Shaping a nanobody against an EthD family reductase

The target is a bacterial EthD family reductase, or one domain of it: MKEGRYLWLVTSKAAPGKEEEYNKWYDQHVATFFKFPGLKRVVRNRCYQPMQNPDSCPQYVVIYEFDKKEDLEVFVKSDAAEAARKEFEEGWKGFGDFLWSGWYEPVKKLER

The starting binder is a nanobody: QVQLVESGGGLVQPRGSLRLSCAASGFTYPILFSSWYRQAPGKEREMVSTIDNYLGVINYSDSVKGRFTISRDNAKNTVYLHMNSLKPEDTAVYYCNARDSRENPWGQGTQVTVSS

Predicted complex (target, then binder):
């Protein structure tokens, strides 16, 4: 990969008093997605210091990384993605809220 | 209060077209899944089409592929079912369903009748 990776960013927040349950569910959820071989990396990140109004900074962001755009296109139709979709449909019980998500293409990469 | 209201049903001749609408209100969070189901008299409710905004995937039942199209207007918070080449077998009450992080309501249903 000469350029940066293609990203799927998913942001959300835990419901009040439900962060432990939310994180337990989500840790498994990303592992379900990670069964797709073309998904090269997943990192769940918690905002530890908003730089502005807390409402403008999602509490959590998950960063899913793919080497090529084609891998992301295959991913959404994969068995792993289908299993994760079912996981959400059956197991999400109001312990958090999804805020926004999107697919991002690389524009510029610098490396050391 | 979360609410889904279907509209656009009616009586139509074979090979005709209809557009069903499902207007959503009261949702605080982004709608992640939207679906159309239908139920004919004496039959089980069956999936017609789904739009999965979580993964960006649209699905259709085999019985409607190529004839029906699901779409979404985010500005109006409305999901559509465009039905073309209608057949008497499409006669049913059509229901929409939508889900966000908290709620998974159903609409009241709208009747579609295709005369023979």

The site combines strand residues of the target (Trp8 and Asp97 to Leu99) with helical ones (including Phe33, Val76, Arg85 and Phe88) and the loop residue Trp92. All three of the nanobody's binding loops, CDR1 to CDR3, reach it. Residues are numbered sequentially along each chain, not by an antibody scheme.

Nothing here has been measured: every structure and outcome is a computed prediction. Each trial mutates the parent sequence, meaning the best binder so far, and is compared with it.

Trial 1. N59E replaces a CDR2 asparagine that has no lasting contact with the target. The mutation is predicted to improve binding and is carried forward. Glu59 forms a salt bridge with the target's Arg85, as does the binder's Asp52. Pairing this positive side chain with acidic partners probably explains the gain.

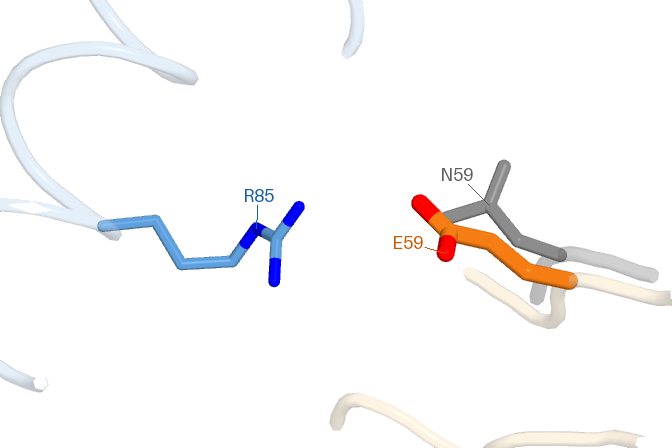
N59E beside the target's Arg85, with the old side chain gray, the new one orange and target residues blue. The close-ups each come from a single predicted structure, whose polar contacts are dashed; some don't hold up in repeat predictions, and the text doesn't count them.

Trial 2. P30I, F33Y and S101G come together. In the parent, Pro30 grazes the target's Phe98 and Leu99, and Phe33 rests on its Arg85 and Phe88. The binder's Ser101 lies against the target's Asp97 and hydrogen-bonds to Trp92 and the Phe98 backbone. The variant ranks lower. Ile30 and Tyr33 add contacts, but Gly101 keeps only the backbone bond to Trp92, and Glu59 loses its salt bridge. These losses may outweigh the additions, though no single mutation can be blamed.

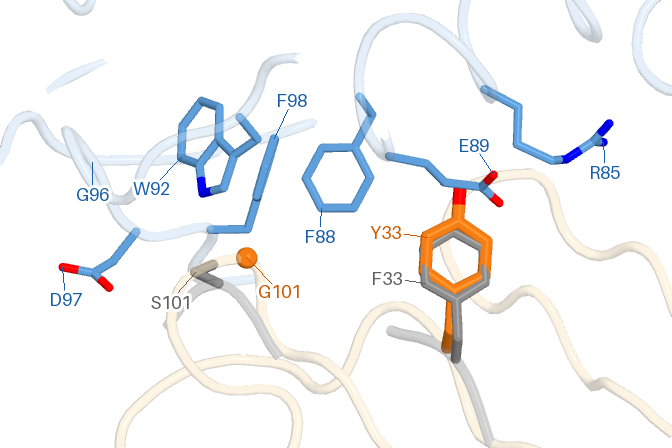
S101G and F33Y with the target's Arg85, Phe88, Trp92, Asp97 and Phe98.

Trial 3. L55N changes a CDR2 leucine nestled against the target's Trp8, Phe33, Ala81 and Arg85. Predicted binding is much weaker, and the model cannot place the binder reliably. Asparagine is close to leucine in size but polar, so it likely suits this mostly hydrophobic patch poorly.

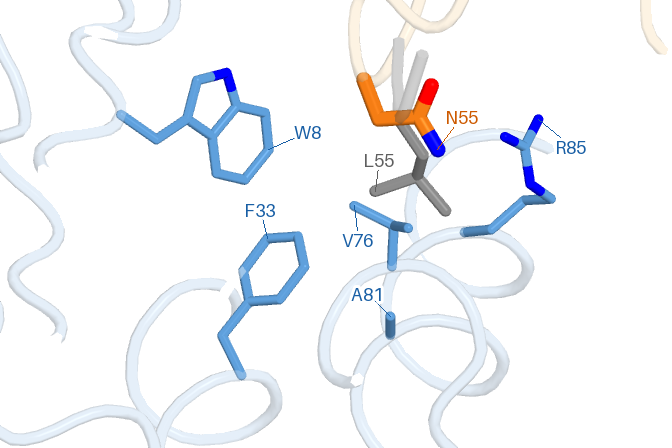
L55N among the target's Trp8, Phe33, Val76, Ala81 and Arg85.

Trial 4. Y54F and V57G both alter CDR2. Tyr54 hydrogen-bonds to the target's His29 and packs against His29, Phe33 and Phe98, while Val57 leans on the target's Val76. The pair comes out ahead in the prediction and joins the parent sequence. Phe54 lies against the target's Val10, Phe98, Trp100 and Ser101, and its backbone bonds to Trp8 and Ser101. Gly57 only brushes Val76. The binder's Leu55 trades the target's Phe33 and Ala81 for Phe75 and a backbone bond to Trp103, and Asp52 loses its salt bridge. The loop seems to settle against the strands, but this trial cannot divide the credit.

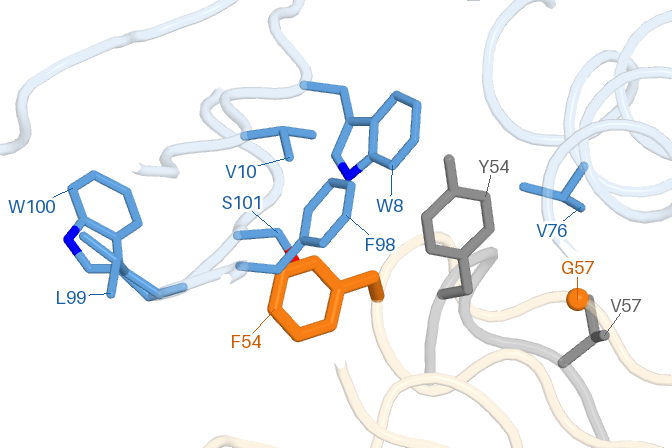
Y54F and V57G with the target's Trp8, Val10, Val76 and Phe98 to Ser101.

Trial 5. S101D puts an acid in place of the CDR3 serine that touches the target's Trp92, Asp97 and Phe98. It is predicted to impair binding severely. Asp101 still hydrogen-bonds to Trp92 and the Phe98 backbone, but it brings a negative charge close to Asp97, and repulsion is the likely cost. The binder's Glu59 also loses its salt bridge.

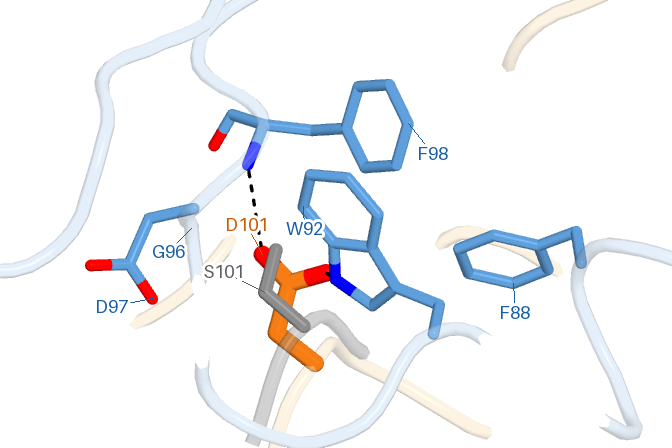
S101D near the target's Trp92, Asp97 and Phe98.

Trial 6. L32V shortens a CDR1 leucine that contacts the target's Phe88 and Phe98. Predicted binding is essentially unchanged, and the parent stays. Val32 reaches only Phe88, while the binder's Phe33 gains contact with the target's Glu89 and its Ser101 switches a hydrogen bond from Phe98 to Asp97. These small shifts may cancel out.

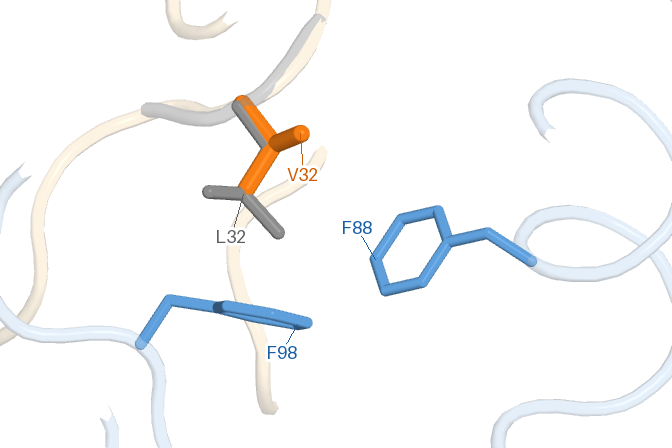
L32V beside the target's Phe88 and Phe98.

Trial 7. R102Y replaces the CDR3 arginine that forms a salt bridge with the target's Asp97. The variant comes out behind in the prediction. Tyr102 lies against the target's Gly94 and Asp97 and hydrogen-bonds to Asp97 and the Gly96 backbone. These neutral contacts apparently do not make up for the charge pair.

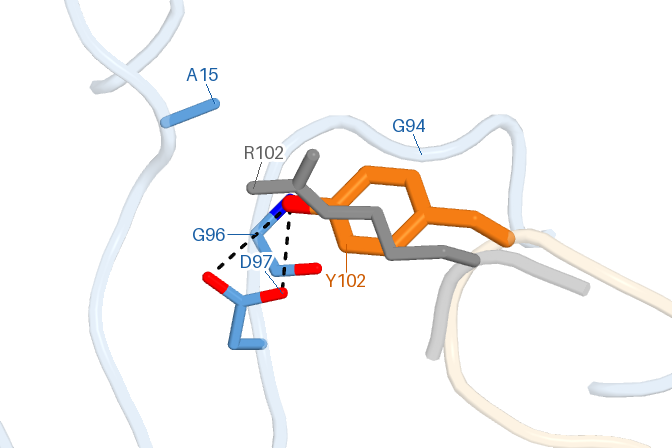
R102Y with the target's Ala15, Gly94, Gly96 and Asp97.

Trial 8. T50S removes a methyl group from a CDR2 threonine that just brushes the target's Arg85. The variant ranks about level with the parent and is not kept. Ser50 makes no persistent contact, so there was probably little to lose.

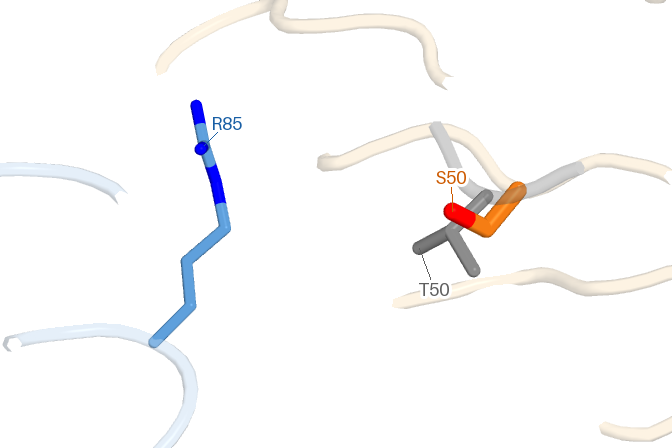
T50S near the target's Arg85.

Trial 9. F54Y and G57V restore two starting residues, alongside D100N. In the parent, Phe54 lies on the target's strands, Gly57 grazes its Val76, and Asp100 grazes its Phe88. Predicted binding is far weaker, and the binder docks differently. Tyr54 returns to the target's His29 and Phe33 without the backbone bonds to the strands, Val57 contacts Val76 and Trp103, and Asn100 meets Glu89. The result is consistent with trial 4, although D100N may contribute.

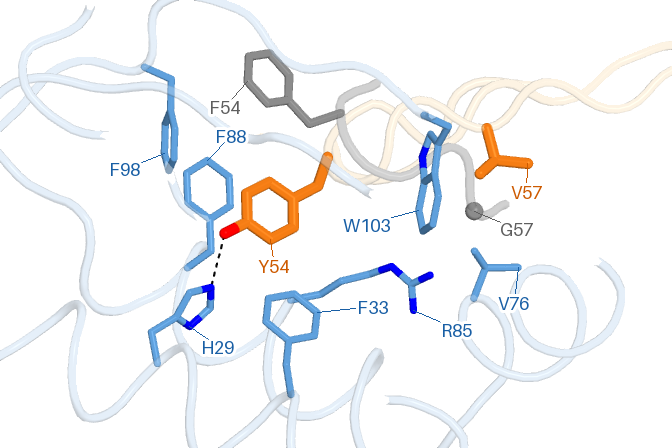
F54Y and G57V with the target's His29, Phe33, Val76, Phe98 and Trp103.

Trial 10. L32I, D52N and R99A touch all three loops. Leu32 sits on the target's Phe88 and Phe98, and Asp52 now has no regular partner. Arg99 packs against the target's Phe88 and Glu89 and hydrogen-bonds to the backbone of Glu89 and Trp92. The combination ranks higher and becomes the parent sequence. Ile32 keeps both aromatic contacts, neither Asn52 nor Ala99 holds on to the target, and Phe54 additionally reaches the target's Leu99. The contacts do not clearly explain the gain, but Arg99 appears dispensable in this combination.

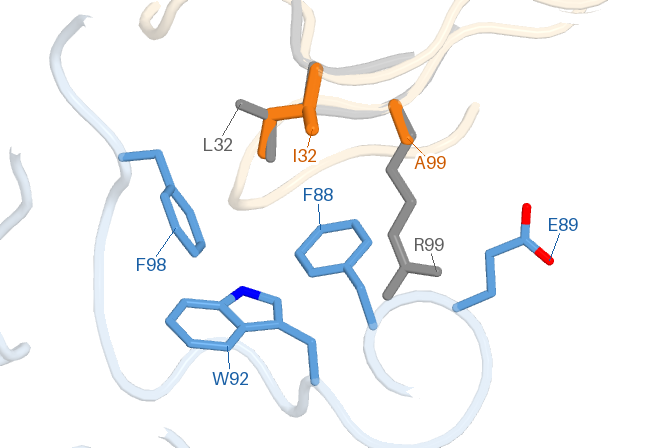
L32I and R99A with the target's Phe88, Glu89, Trp92 and Phe98.

Trial 11. F54Y, now alone, adds a hydroxyl to the ring that contacts the target's Val10 and Phe98 to Ser101. The variant ranks much lower. Tyr54 keeps its backbone bonds and hydrogen-bonds to the target's His29, but gives up packing on Leu99, Trp100 and Ser101 for Trp8 and Phe33. The hydroxyl seems to draw the ring out of a better hydrophobic fit. An extra hydrogen bond need not be a net gain.

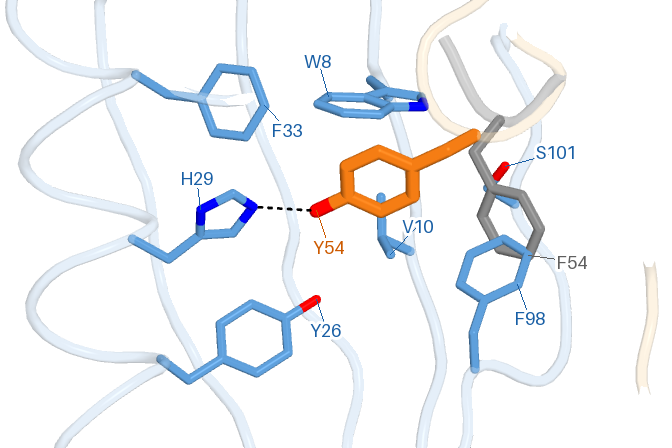
F54Y among the target's Trp8, Val10, His29, Phe33, Phe98 and Ser101.

Trial 12. F54Y is paired with S101G, changing both the ring on the target's strands and the serine bonded to its Trp92 and Phe98. Together they are predicted to impair binding greatly. Tyr54 again turns to the target's His29, Gly101 retains only the bond to Trp92, and Leu55 loses its bond to Trp103. Since F54Y is costly alone, the glycine's share is uncertain.

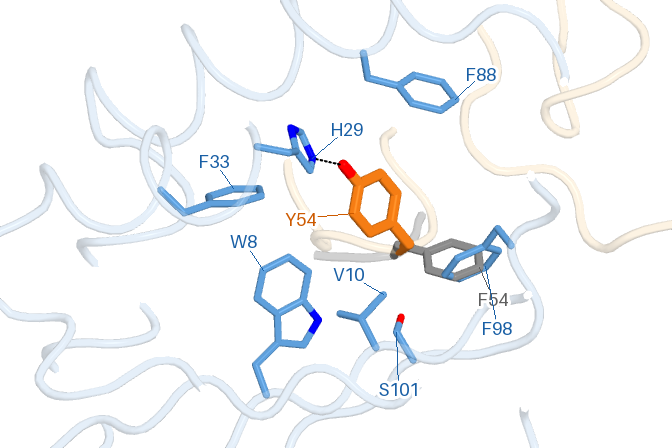
F54Y with the target's Trp8, Val10, His29 and Phe98.

Trial 13. Y29L, L55H and S101D are combined. Tyr29 lies against the target's Lys13, Asp97 and Leu99 and hydrogen-bonds to Asp97. Leu55 contacts the target's Trp8, Phe75 and Val76, and the binder's Ser101 adjoins Asp97. The variant falls far behind in the prediction, with no dependable binding mode. S101D was damaging by itself and histidine brings polarity to a hydrophobic patch, so little can be concluded about Leu29.

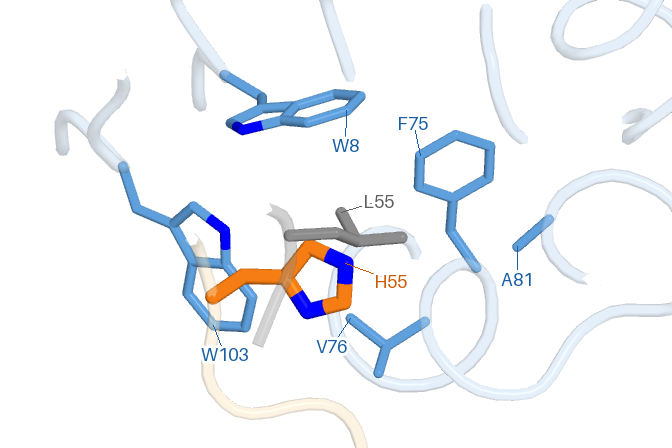
L55H, overlaid on the parent's pose, with the target's Trp8, Phe75, Val76 and Trp103.

Trial 14. F33G removes the CDR1 ring that rests on the target's Arg85 and Phe88. Predicted binding is much weaker, and the binder's position becomes uncertain. Glycine offers no side chain to cover these residues and may also loosen the loop.

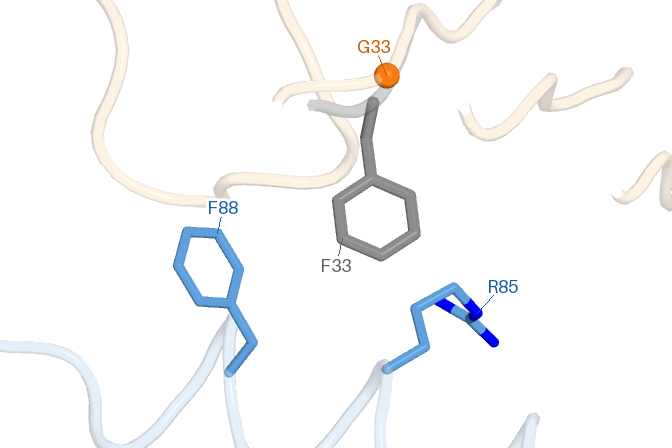
F33G, overlaid on the parent's pose, beside the target's Arg85 and Phe88.

Trial 15. F54V substitutes a small hydrophobic side chain for the ring spanning the target's Val10 and Phe98 to Ser101. This variant ranks far lower. Val54 preserves both backbone bonds but packs only against the target's Trp8 and Val10. Taken with the tyrosine result, this suggests that the position needs both bulk and a nonpolar tip.

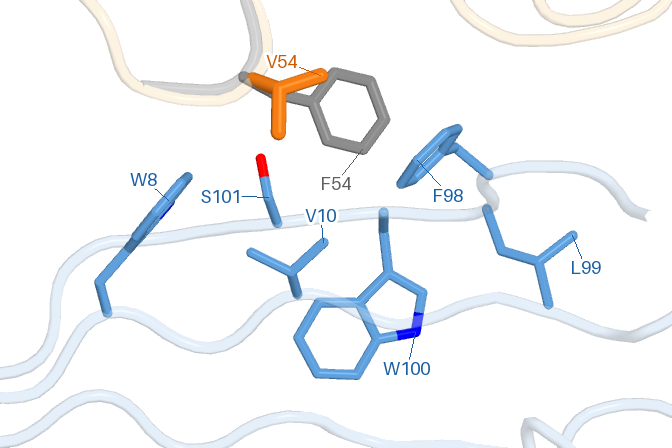
F54V with the target's Trp8, Val10 and Phe98 to Ser101.

Trial 16. Y29W, G57W and E59R enlarge three residues. Tyr29 bonds to the target's Asp97, Gly57 skims its Val76, and Glu59 pairs with its Arg85 while lying near the like-charged Glu82. The set is predicted to impair binding heavily, and no reliable complex emerges. Arg59 could repel Arg85 and either tryptophan could crowd the interface, but these effects cannot be separated.

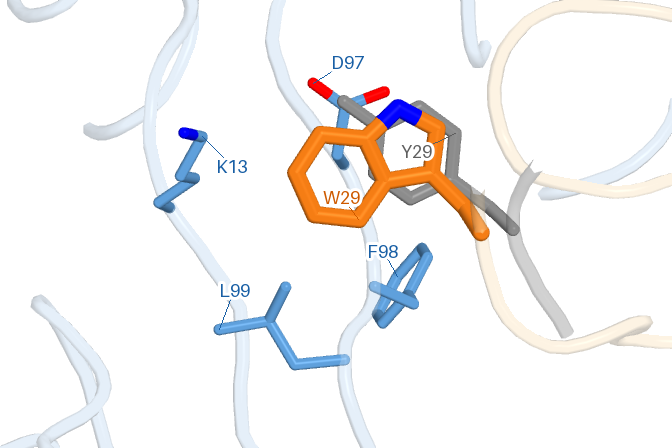
Y29W with the target's Lys13, Asp97, Phe98 and Leu99.

Trial 17. L55V and S101G shrink the leucine on the target's Trp8, Phe75 and Val76 and the serine beside its Asp97. The pair comes out far behind in the prediction, without a trustworthy pose. Valine may be too short for the patch, and glycine cannot make the serine's side-chain bond. Either or both could be responsible.

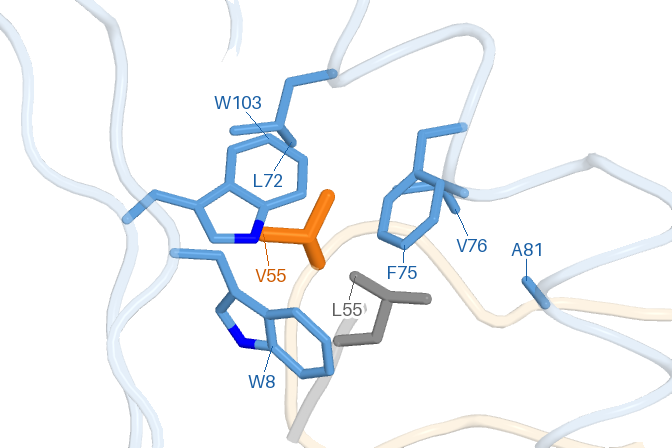
L55V, overlaid on the parent's pose, among the target's Trp8, Leu72, Phe75, Val76 and Trp103.

Trial 18. Y29N, G56R and S101V change the binder's tyrosine and serine next to the target's Asp97, plus a glycine that grazes its Val76. Predicted binding is far weaker, and the model finds no convincing arrangement. The loss of two hydroxyls and an aromatic ring, or the added bulk of arginine, could each play a part.

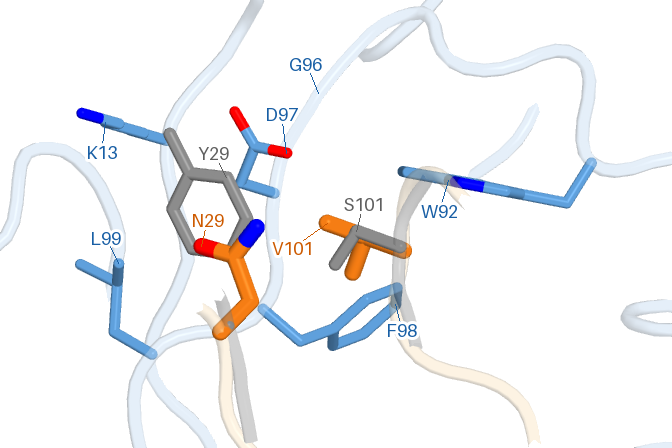
S101V and Y29N, overlaid on the parent's pose, with the target's Lys13, Trp92, Asp97, Phe98 and Leu99.

Trial 19. T50I replaces the CDR2 threonine, which has no stable target contact in this parent. The mutation is predicted to improve binding and is kept. Ile50 packs against the target's Arg85, and Glu59 now does so too while keeping its salt bridge. Serine changed little here, so the longer nonpolar side chain probably helps by reaching the arginine.

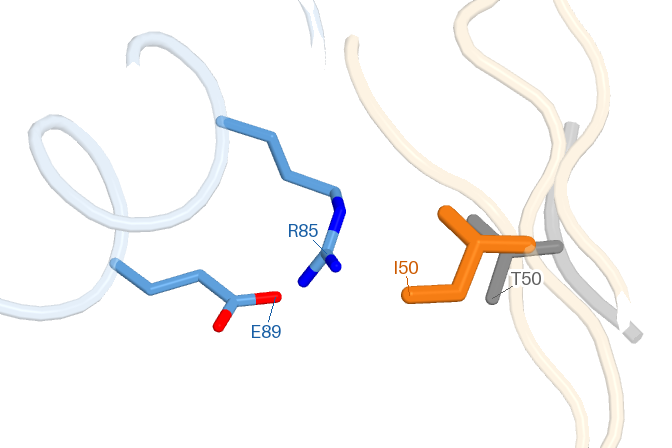
T50I with the target's Arg85 and Glu89.

The best design overall carries L32I, T50I, D52N, Y54F, V57G, N59E and R99A. It ranks far higher than the start, and its interface is modelled with confidence.

Its sequence is: QVQLVESGGGLVQPRGSLRLSCAASGFTYPIIFSSWYRQAPGKEREMVSIINNFLGGIEYSDSVKGRFTISRDNAKNTVYLHMNSLKPEDTAVYYCNAADSRENPWGQGTQVTVSS

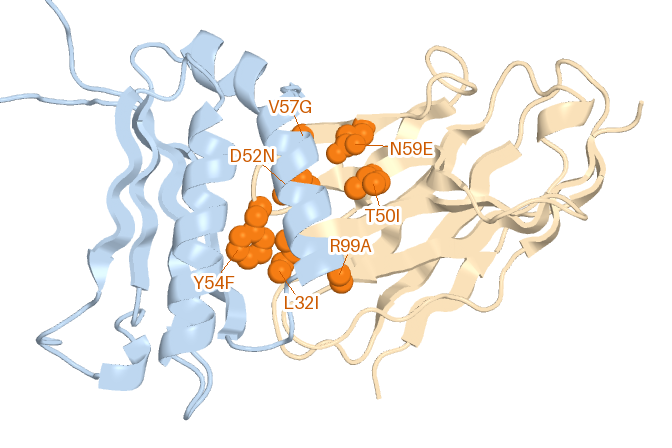
The final complex, with the target pale blue, the binder pale orange and side chains that differ from the start as orange spheres.

The predictions favor a hydrophobic center in the binder's CDR2. Position 54 does best as phenylalanine, lying across the target's Val10 and Phe98 to Ser101, and position 55 as leucine, against Trp8, Phe75 and Val76. In CDR1 they favor an aromatic ring at 33 over the target's Arg85 and Phe88, while 32 accepts several branched hydrophobic residues.

Around that center, the predictions favor matching the target's charges. Its Arg85 is best served by glutamate at binder position 59 and isoleucine at 50. Its Asp97 suits arginine at 102 and a neutral serine at 101, with the binder's Tyr29 also bonding there, though that residue is never tested alone. They argue against tyrosine or valine at 54, a polar residue at 55, glycine at 33, an acid at 101, and giving up the salt bridge at 102.